# A nanobody against a GIY-YIG nuclease family protein

A phenylalanine stands out among the largely polar residues of one strand in the target, a GIY-YIG nuclease family protein from Gammaproteobacteria. That strand, with a neighboring loop and nearby helices, forms the site considered here for a nanobody (VHH). All complexes are computer models, and the binding outcomes are predicted from them rather than measured.

Target sequence: MPYFIYKISPNNKFSALQSFDKYPMAKKRIRTLREELTVEDEHVFRIIFAADTEAAERLLREKREPHPGEE

Starting binder: QLQLVESGGGLVQPGGSLRLSCEASGFTFGDALMHWYRQAPGKQRELVAFIFSLGQANYADSVKGRFTISRDNAKNTVYLQMNSLRPEDTAIYYCVTTEYLGRLSTRYWGKGTPVTVSS

Predicted complex (target, then binder):
């Protein structure tokens, strides 16, 4: 199962940026993306572990506690 | 208004090539996950390829190594380069994306561009 990097914008707008097979690569990438954020940016980034983008976006809509290693 | 307009389809011999284009408007194209689907006569629509907003591509097993999806965000256009075409690639090809409005999402389909692979 891949690790998806999503950009989450206001009004539940999801942008699937890329995926990785390995968590450390996804973690490195999301850290870089977050370092480029400013106080004026209205979006956030998440890592979602899922079988495909349909499953990942379903998880993004759910009200739940993140699993360890998500983010 | 969200619009997806496909072009580049046609008649081609087996082993030939075609390049499909999809011009998009009415949404933030650079953020969008873009898909190509196809539907052959009498069959269900099937996913051919998709491309992440940052350009990473994924393919159905049936087209891997023969088809290449790409995007040009400056032109709001996604492409499908189809090489080594086979008769079983005959289908109407559709450009597809998802638009979000609050808690709702809607899939938008282009009108399609027909591709026929025949001797």
């Amino acid at each position: 199962m891949p690790y998806f990097i999503y950009k989450i914008s206001p009004n539940n707008k999801f942008s699937a940026l890329q995926s990785f097979d390995k968590y450390p690569m996804a973690k490195k990438r999301i850290r870089t993306l977050r370092e480029e954020l400013t106080v004026e940016d209205e979006h956030v980034f998440r890592i979602i572990f899922a079988a495909d983008t349909e499953a990942a976006e379903r998880l993004l809509r759910e009200k739940r506690e993140p699993h360890p290693g998500e983010e | 208004q969200l619009q997806l307009v496909e072009s580049g389809g046609g008649l081609v011999q087996p082993g030939g090539s075609l390049r499909l284009s999809c011009e998009a408007s009415g949404f933030t194209f650079g953020d969008a996950l873009m898909h190509w689907y196809r539907q052959a006569p009498g069959k269900q629509r099937e996913l051919v390829a998709f491309i992440f907003s940052l350009g990473q591509a994924n393919y159905a097993d049936s087209v891997k190594g023969r088809f290449t999806i790409s995007r040009d965000n400056a032109k709001n256009t996604v492409y499908l380069q189809m090489n080594s075409l086979r008769p079983e690639d005959t289908a109407i090809y559709y450009c597809v994306t998802t638009e979000y409005l609050g808690r709702l999402s809607t899939r938008y389909w282009g009108k399609g561009t027909p591709v026929t692979v025949s001797s």

Numbering runs sequentially along each chain and follows no antibody scheme. Each variant is compared with the template, the best design up to that point. The starting binder has no reliable placement on the target, so its contacts cannot be assigned.

## The binder's recognition loops

In the computational screen, G102L in CDR3 is predicted to weaken binding. Leucine adds bulk and restricts a backbone that glycine leaves flexible, which may not suit this loop. Neither version is placed firmly enough to test that idea.

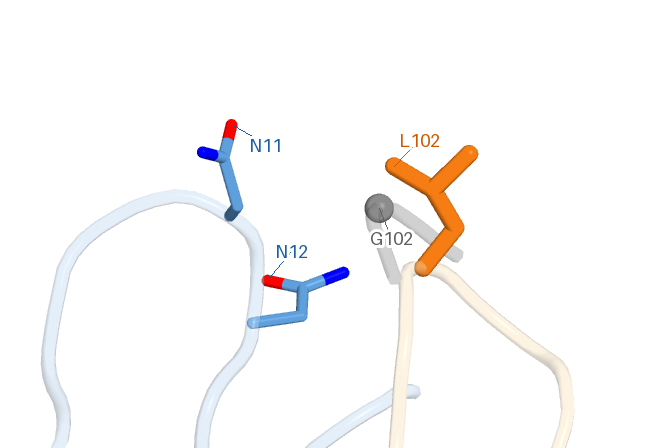
G102L is shown with target N11 and N12, with the old residue in gray, the new in orange and the target's residues in blue. The close-ups each come from a single predicted structure, whose polar contacts are dashed; the description keeps to bonds found in a majority of the models.

If S53K is engineered into CDR2, the target is expected to find the binder a looser partner. A long, positively charged side chain replaces a small polar one. Size or charge could be responsible, but there are no trustworthy contacts to distinguish them.

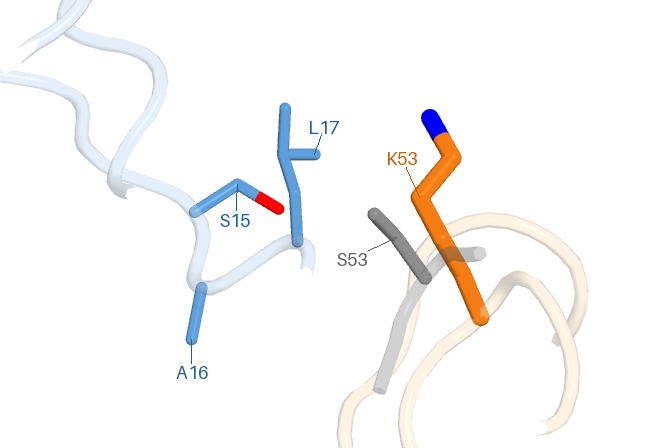
S53K is shown with target S15, A16 and L17.

L33Q+R103D is computed to be unfavorable for binding. It makes a hydrophobic CDR1 position polar and reverses a charge in CDR3. The binding geometry remains uncertain, and neither substitution can be blamed individually.

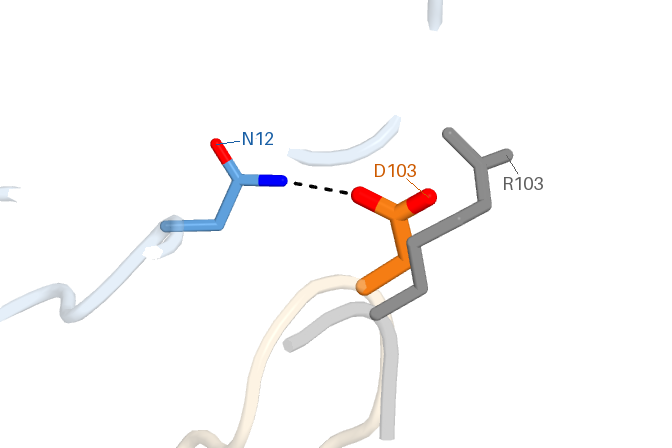
R103D is shown with target N12.

The binder with F52W in CDR2 is predicted to hold the target less avidly than the template does. Tryptophan keeps the aromatic character but enlarges the ring system. With no dependable arrangement before or after, contacts cannot explain the loss.

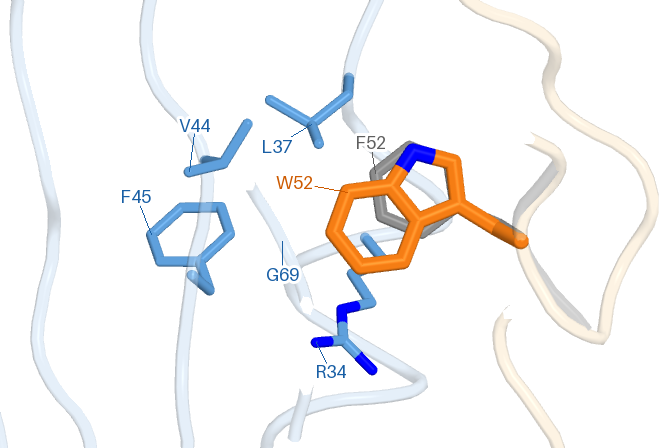
F52W is shown with target R34, L37, V44, F45 and G69, the old binder laid onto the new pose.

For variant F52Y, modelled affinity decreases relative to the template. Again the complex is unresolved. Since both tyrosine and tryptophan add size and a polar group, the position may prefer the plain hydrocarbon ring of phenylalanine.

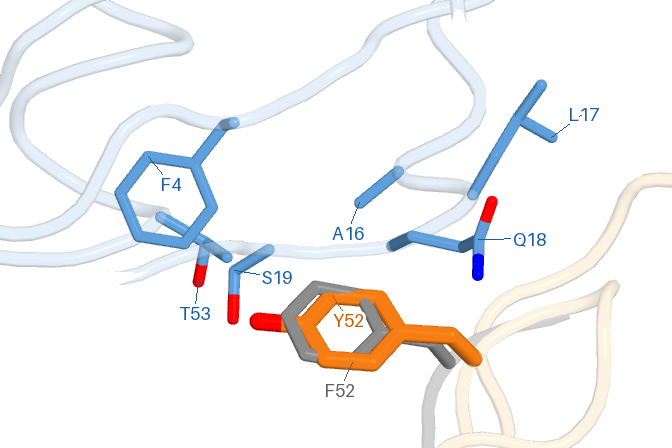
F52Y is shown with target F4, A16, L17, Q18, S19 and T53.

In the screen, L101R+S105M is predicted to weaken binding. CDR3 trades a hydrophobic side chain for a charged one, and a small hydroxyl-bearing one for a longer nonpolar one. No clear binding mode emerges to separate their effects, and the starting binder remains the template.

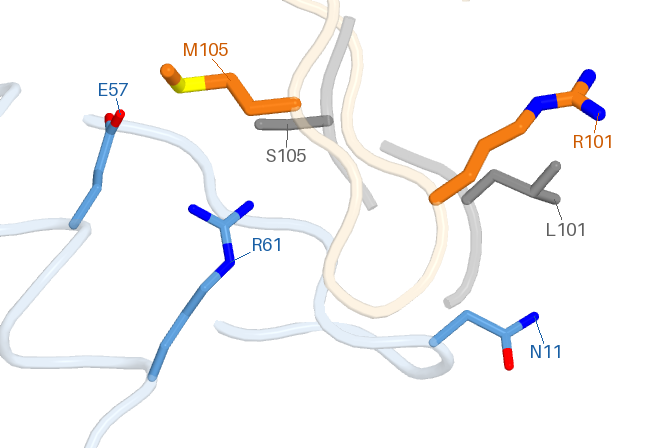
L101R+S105M is shown with target N11, E57 and R61.

## CDR2 and the target strand

If S53A is built into the binder, the target is expected to find it a far tighter partner. Where the serine version has no settled position, this one adopts a defined complex. Binder A53 makes a backbone-to-backbone hydrogen bond with target A16 and rests against target L17.

Alanine is serine without the hydroxyl, a group that is costly to bury unless it finds a partner. A small nonpolar side chain plausibly lets the backbones approach beside the target's leucine, which would also account for the poorer result with lysine. S53A is carried forward in the template.

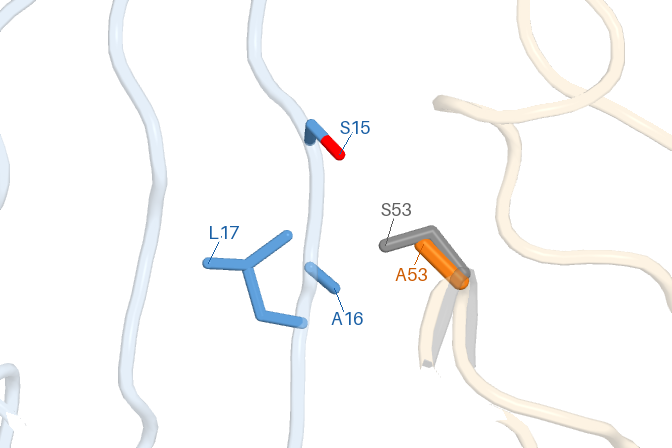
S53A is shown with target S15, A16 and L17.

L54R is computed to be strongly unfavorable for binding. In the template, binder L54 lies against target L17, and their backbones share a hydrogen bond. With arginine, the binder can no longer be placed reliably. A charged, flexible side chain probably cannot supply the hydrophobic fit that supports this backbone pairing.

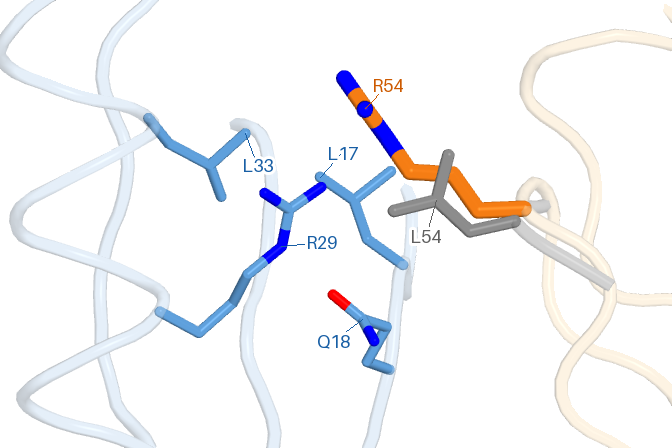
L54R is shown with target residues L17, Q18, R29 and L33.

## CDR3 between loop and helix

The binder with Y100K is predicted to engage the target far less avidly than the template does. Binder Y100 nestles against target K13, E57 and F14, the strand's phenylalanine, and hydrogen-bonds to E57 on the helix. The lysine variant has no well-defined complex. Although lysine could in principle pair with the glutamate, it lacks a broad ring face and may be repelled by target K13.

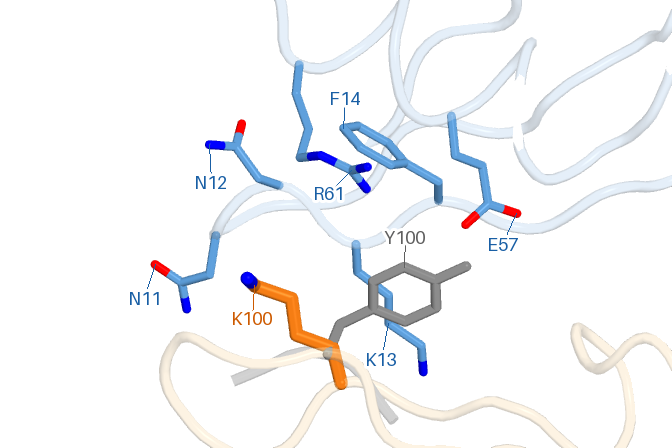
Y100K is shown with target N11, N12, K13, F14, E57 and R61.

For variant G102N+L104N, modelled affinity falls sharply relative to the template. Beforehand, binder G102 only grazes target N11 and N12, and binder L104 has no persistent partner. Afterward, the whole placement is uncertain. Such slight contacts do not explain so large a loss. A need for glycine at 102 would agree with G102L, but the substitution at 104 could also contribute.

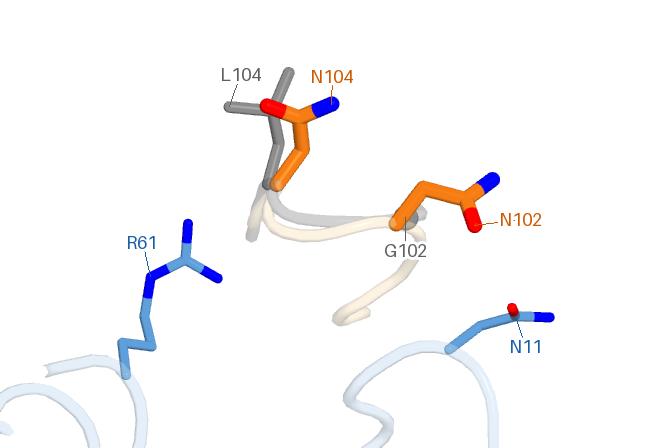
G102N+L104N is shown with target N11 and R61.

In the screen, Y100F is predicted to weaken binding. The ring still meets target F14 and E57, but the hydrogen bond to E57 and the contact with target K13 disappear. Elsewhere, binder L101 now leans on target N11, and binder G102 forms a backbone-to-backbone hydrogen bond with that residue, without making up the difference.

Read alongside Y100K, this suggests that tyrosine's ring seats the loop while its hydroxyl adds a directional bond to the carboxylate. Losing the hydroxyl alone costs less than replacing the whole side chain.

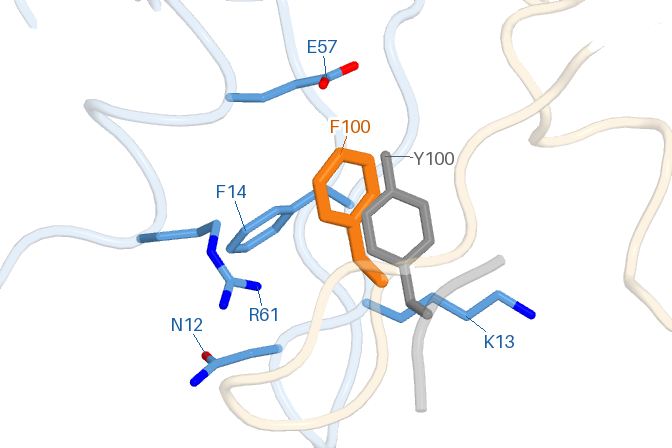
Y100F is shown with target N12, K13, F14, E57 and R61.

## CDR1 and the flanks of CDR3

If D31R+S105D is engineered into the binder, the target is expected to find it a much looser partner. In the template, binder D31 forms a salt bridge with target K7 and lies against target S15, with a backbone hydrogen bond there as well. Binder S105 hydrogen-bonds to target R61.

The variant loses its defined placement. Arginine at 31 would put like charges together, a plausible cause, whereas aspartate at 105 might seem compatible with the target's arginine. Neither is tested alone, so their shares remain unknown.

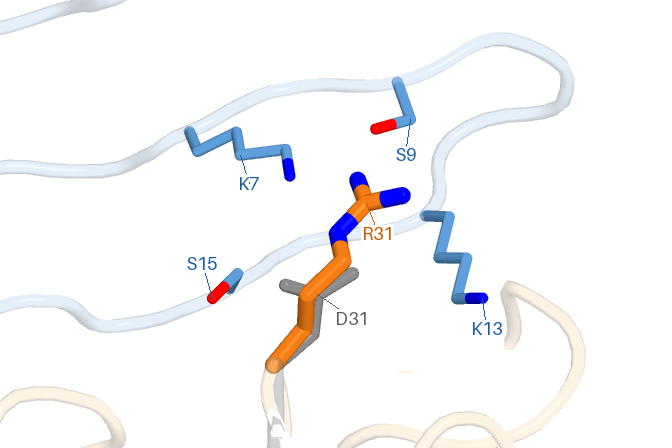
D31R is shown with target K7, S9, K13 and S15, the variant laid onto the earlier design's pose.

G30S is computed to be favorable for binding. Neither glycine nor serine at this CDR1 position keeps a lasting contact with the target, so contacts do not explain the gain. Serine allows fewer backbone conformations and might steady the loop next to binder D31. G30S joins S53A in the template.

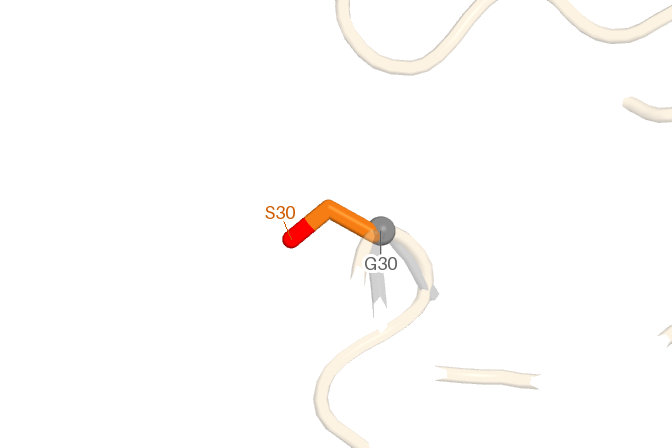
G30S is shown with no target residue close enough to be drawn.

The binder with T98V+L104G is predicted to hold the target more avidly than the template does. Binder T98 has no regular partner, whereas V98 brushes target E57. At binder position 104, a glancing contact between leucine and target R61 gives way to a hydrogen bond from the glycine backbone to that arginine.

The rest of CDR3 adjusts. Binder Y100 recovers close contact with target E57, which has lapsed in the G30S template, and the backbone of binder G102 gains a hydrogen bond to target N12. Binder S105 loses its bond to target R61. Glycine may let the loop turn its backbone toward the arginine, but valine could matter too, and the credit belongs to the pair. Both substitutions enter the template.

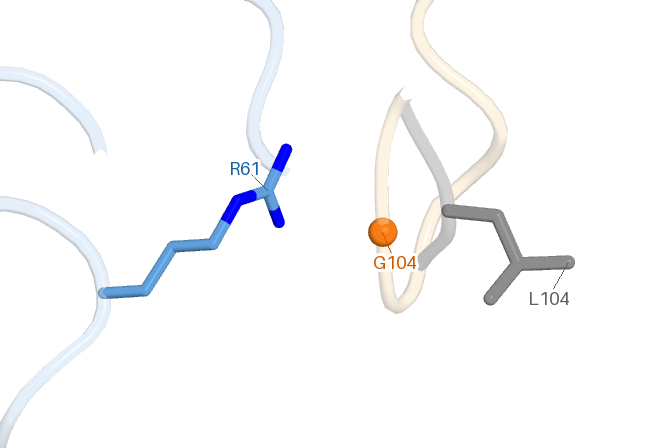
L104G is shown with target R61.

## Side chains facing strand and helix

For variant L54V, modelled affinity drops far below that of the template. Leucine provides the backbone pairing and nonpolar contact with target L17, while valine leaves the binder without a dependable position. Hydrophobicity alone therefore seems insufficient. Valine is shorter and branches next to the backbone, and together with L54R it points to a need for leucine's particular reach and shape.

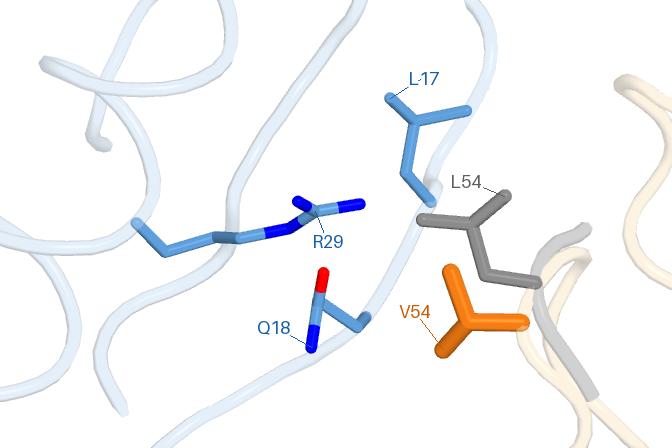
L54V is shown with target L17, Q18 and R29.

In the screen, Q56T is predicted to weaken binding greatly. Binder Q56 in CDR2 sits against target S19 and hydrogen-bonds to both its backbone and its side chain. With threonine, no convincing complex forms in the model. Glutamine carries an amide that can donate and accept hydrogen bonds at a distance, and threonine's hydroxyl probably falls short.

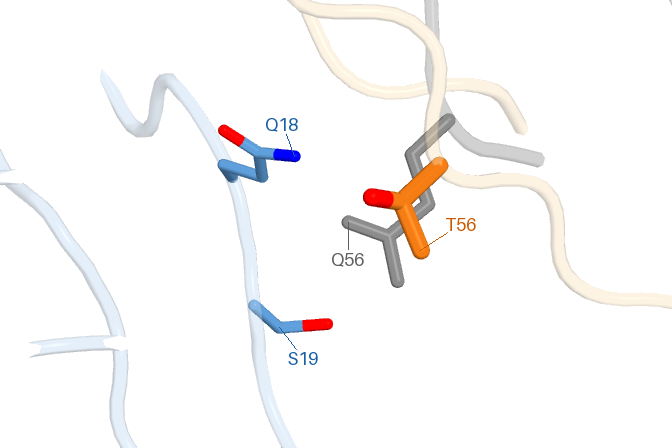
Q56T is shown with target Q18 and S19.

If V98I is introduced into CDR3, the target is expected to find the binder a looser partner. Both side chains make only marginal contact with target E57, so the interface offers no clear explanation. Threonine and valine are similar in size, and the larger isoleucine may crowd the base of the loop. The template keeps valine.

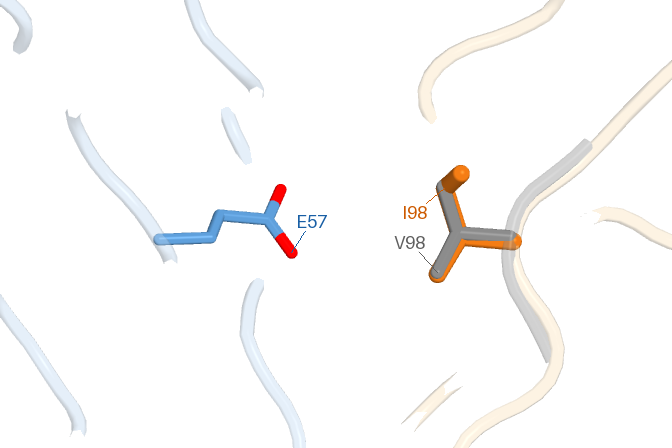
V98I is shown with target E57.

## The assembled interface

The best design of the series carries G30S+S53A+T98V+L104G. It is predicted to bind far better than the starting binder, and its interface is modelled with confidence.

Final binder: QLQLVESGGGLVQPGGSLRLSCEASGFTFSDALMHWYRQAPGKQRELVAFIFALGQANYADSVKGRFTISRDNAKNTVYLQMNSLRPEDTAIYYCVTVEYLGRGSTRYWGKGTPVTVSS

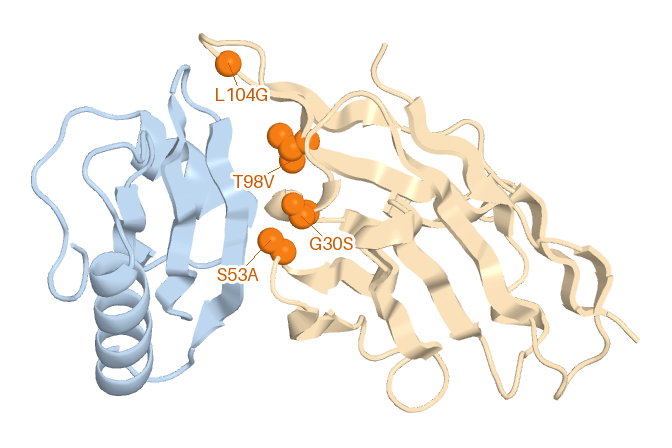
The whole final complex is shown with the target in pale blue, the binder in pale orange and the side chains that differ from the start as orange spheres.

The predictions favor a binder whose CDR2 pairs backbone to backbone with target A16 and L17. This calls for a small nonpolar alanine at binder position 53 and leucine at 54, with glutamine at 56 reaching target S19. Phenylalanine is preferred at binder position 52, where it covers target F4, T53 and the stretch from A16 to S19. In CDR1, binder L33 adds nonpolar contact with target A16 and T53, and the acidic D31 complements target K7.

In CDR3, the models favor tyrosine at 100, with its ring against target K13 and F14 and hydrogen bonds to target E57 and the F14 backbone. Beyond it the binder works through its main chain, G102 bonding to target N12, and R103 and G104 to target R61. Glycine at 104 is favored in combination with valine at 98, and serine at 30 appears to help indirectly.

The predictions disfavor serine or lysine at binder position 53, larger aromatics at 52, arginine or valine at 54, threonine at 56, isoleucine at 98, loss of the ring or hydroxyl at 100, and bulk at 102. Charge reversals at 31 and 103 are also suspect, although each is seen only alongside another substitution.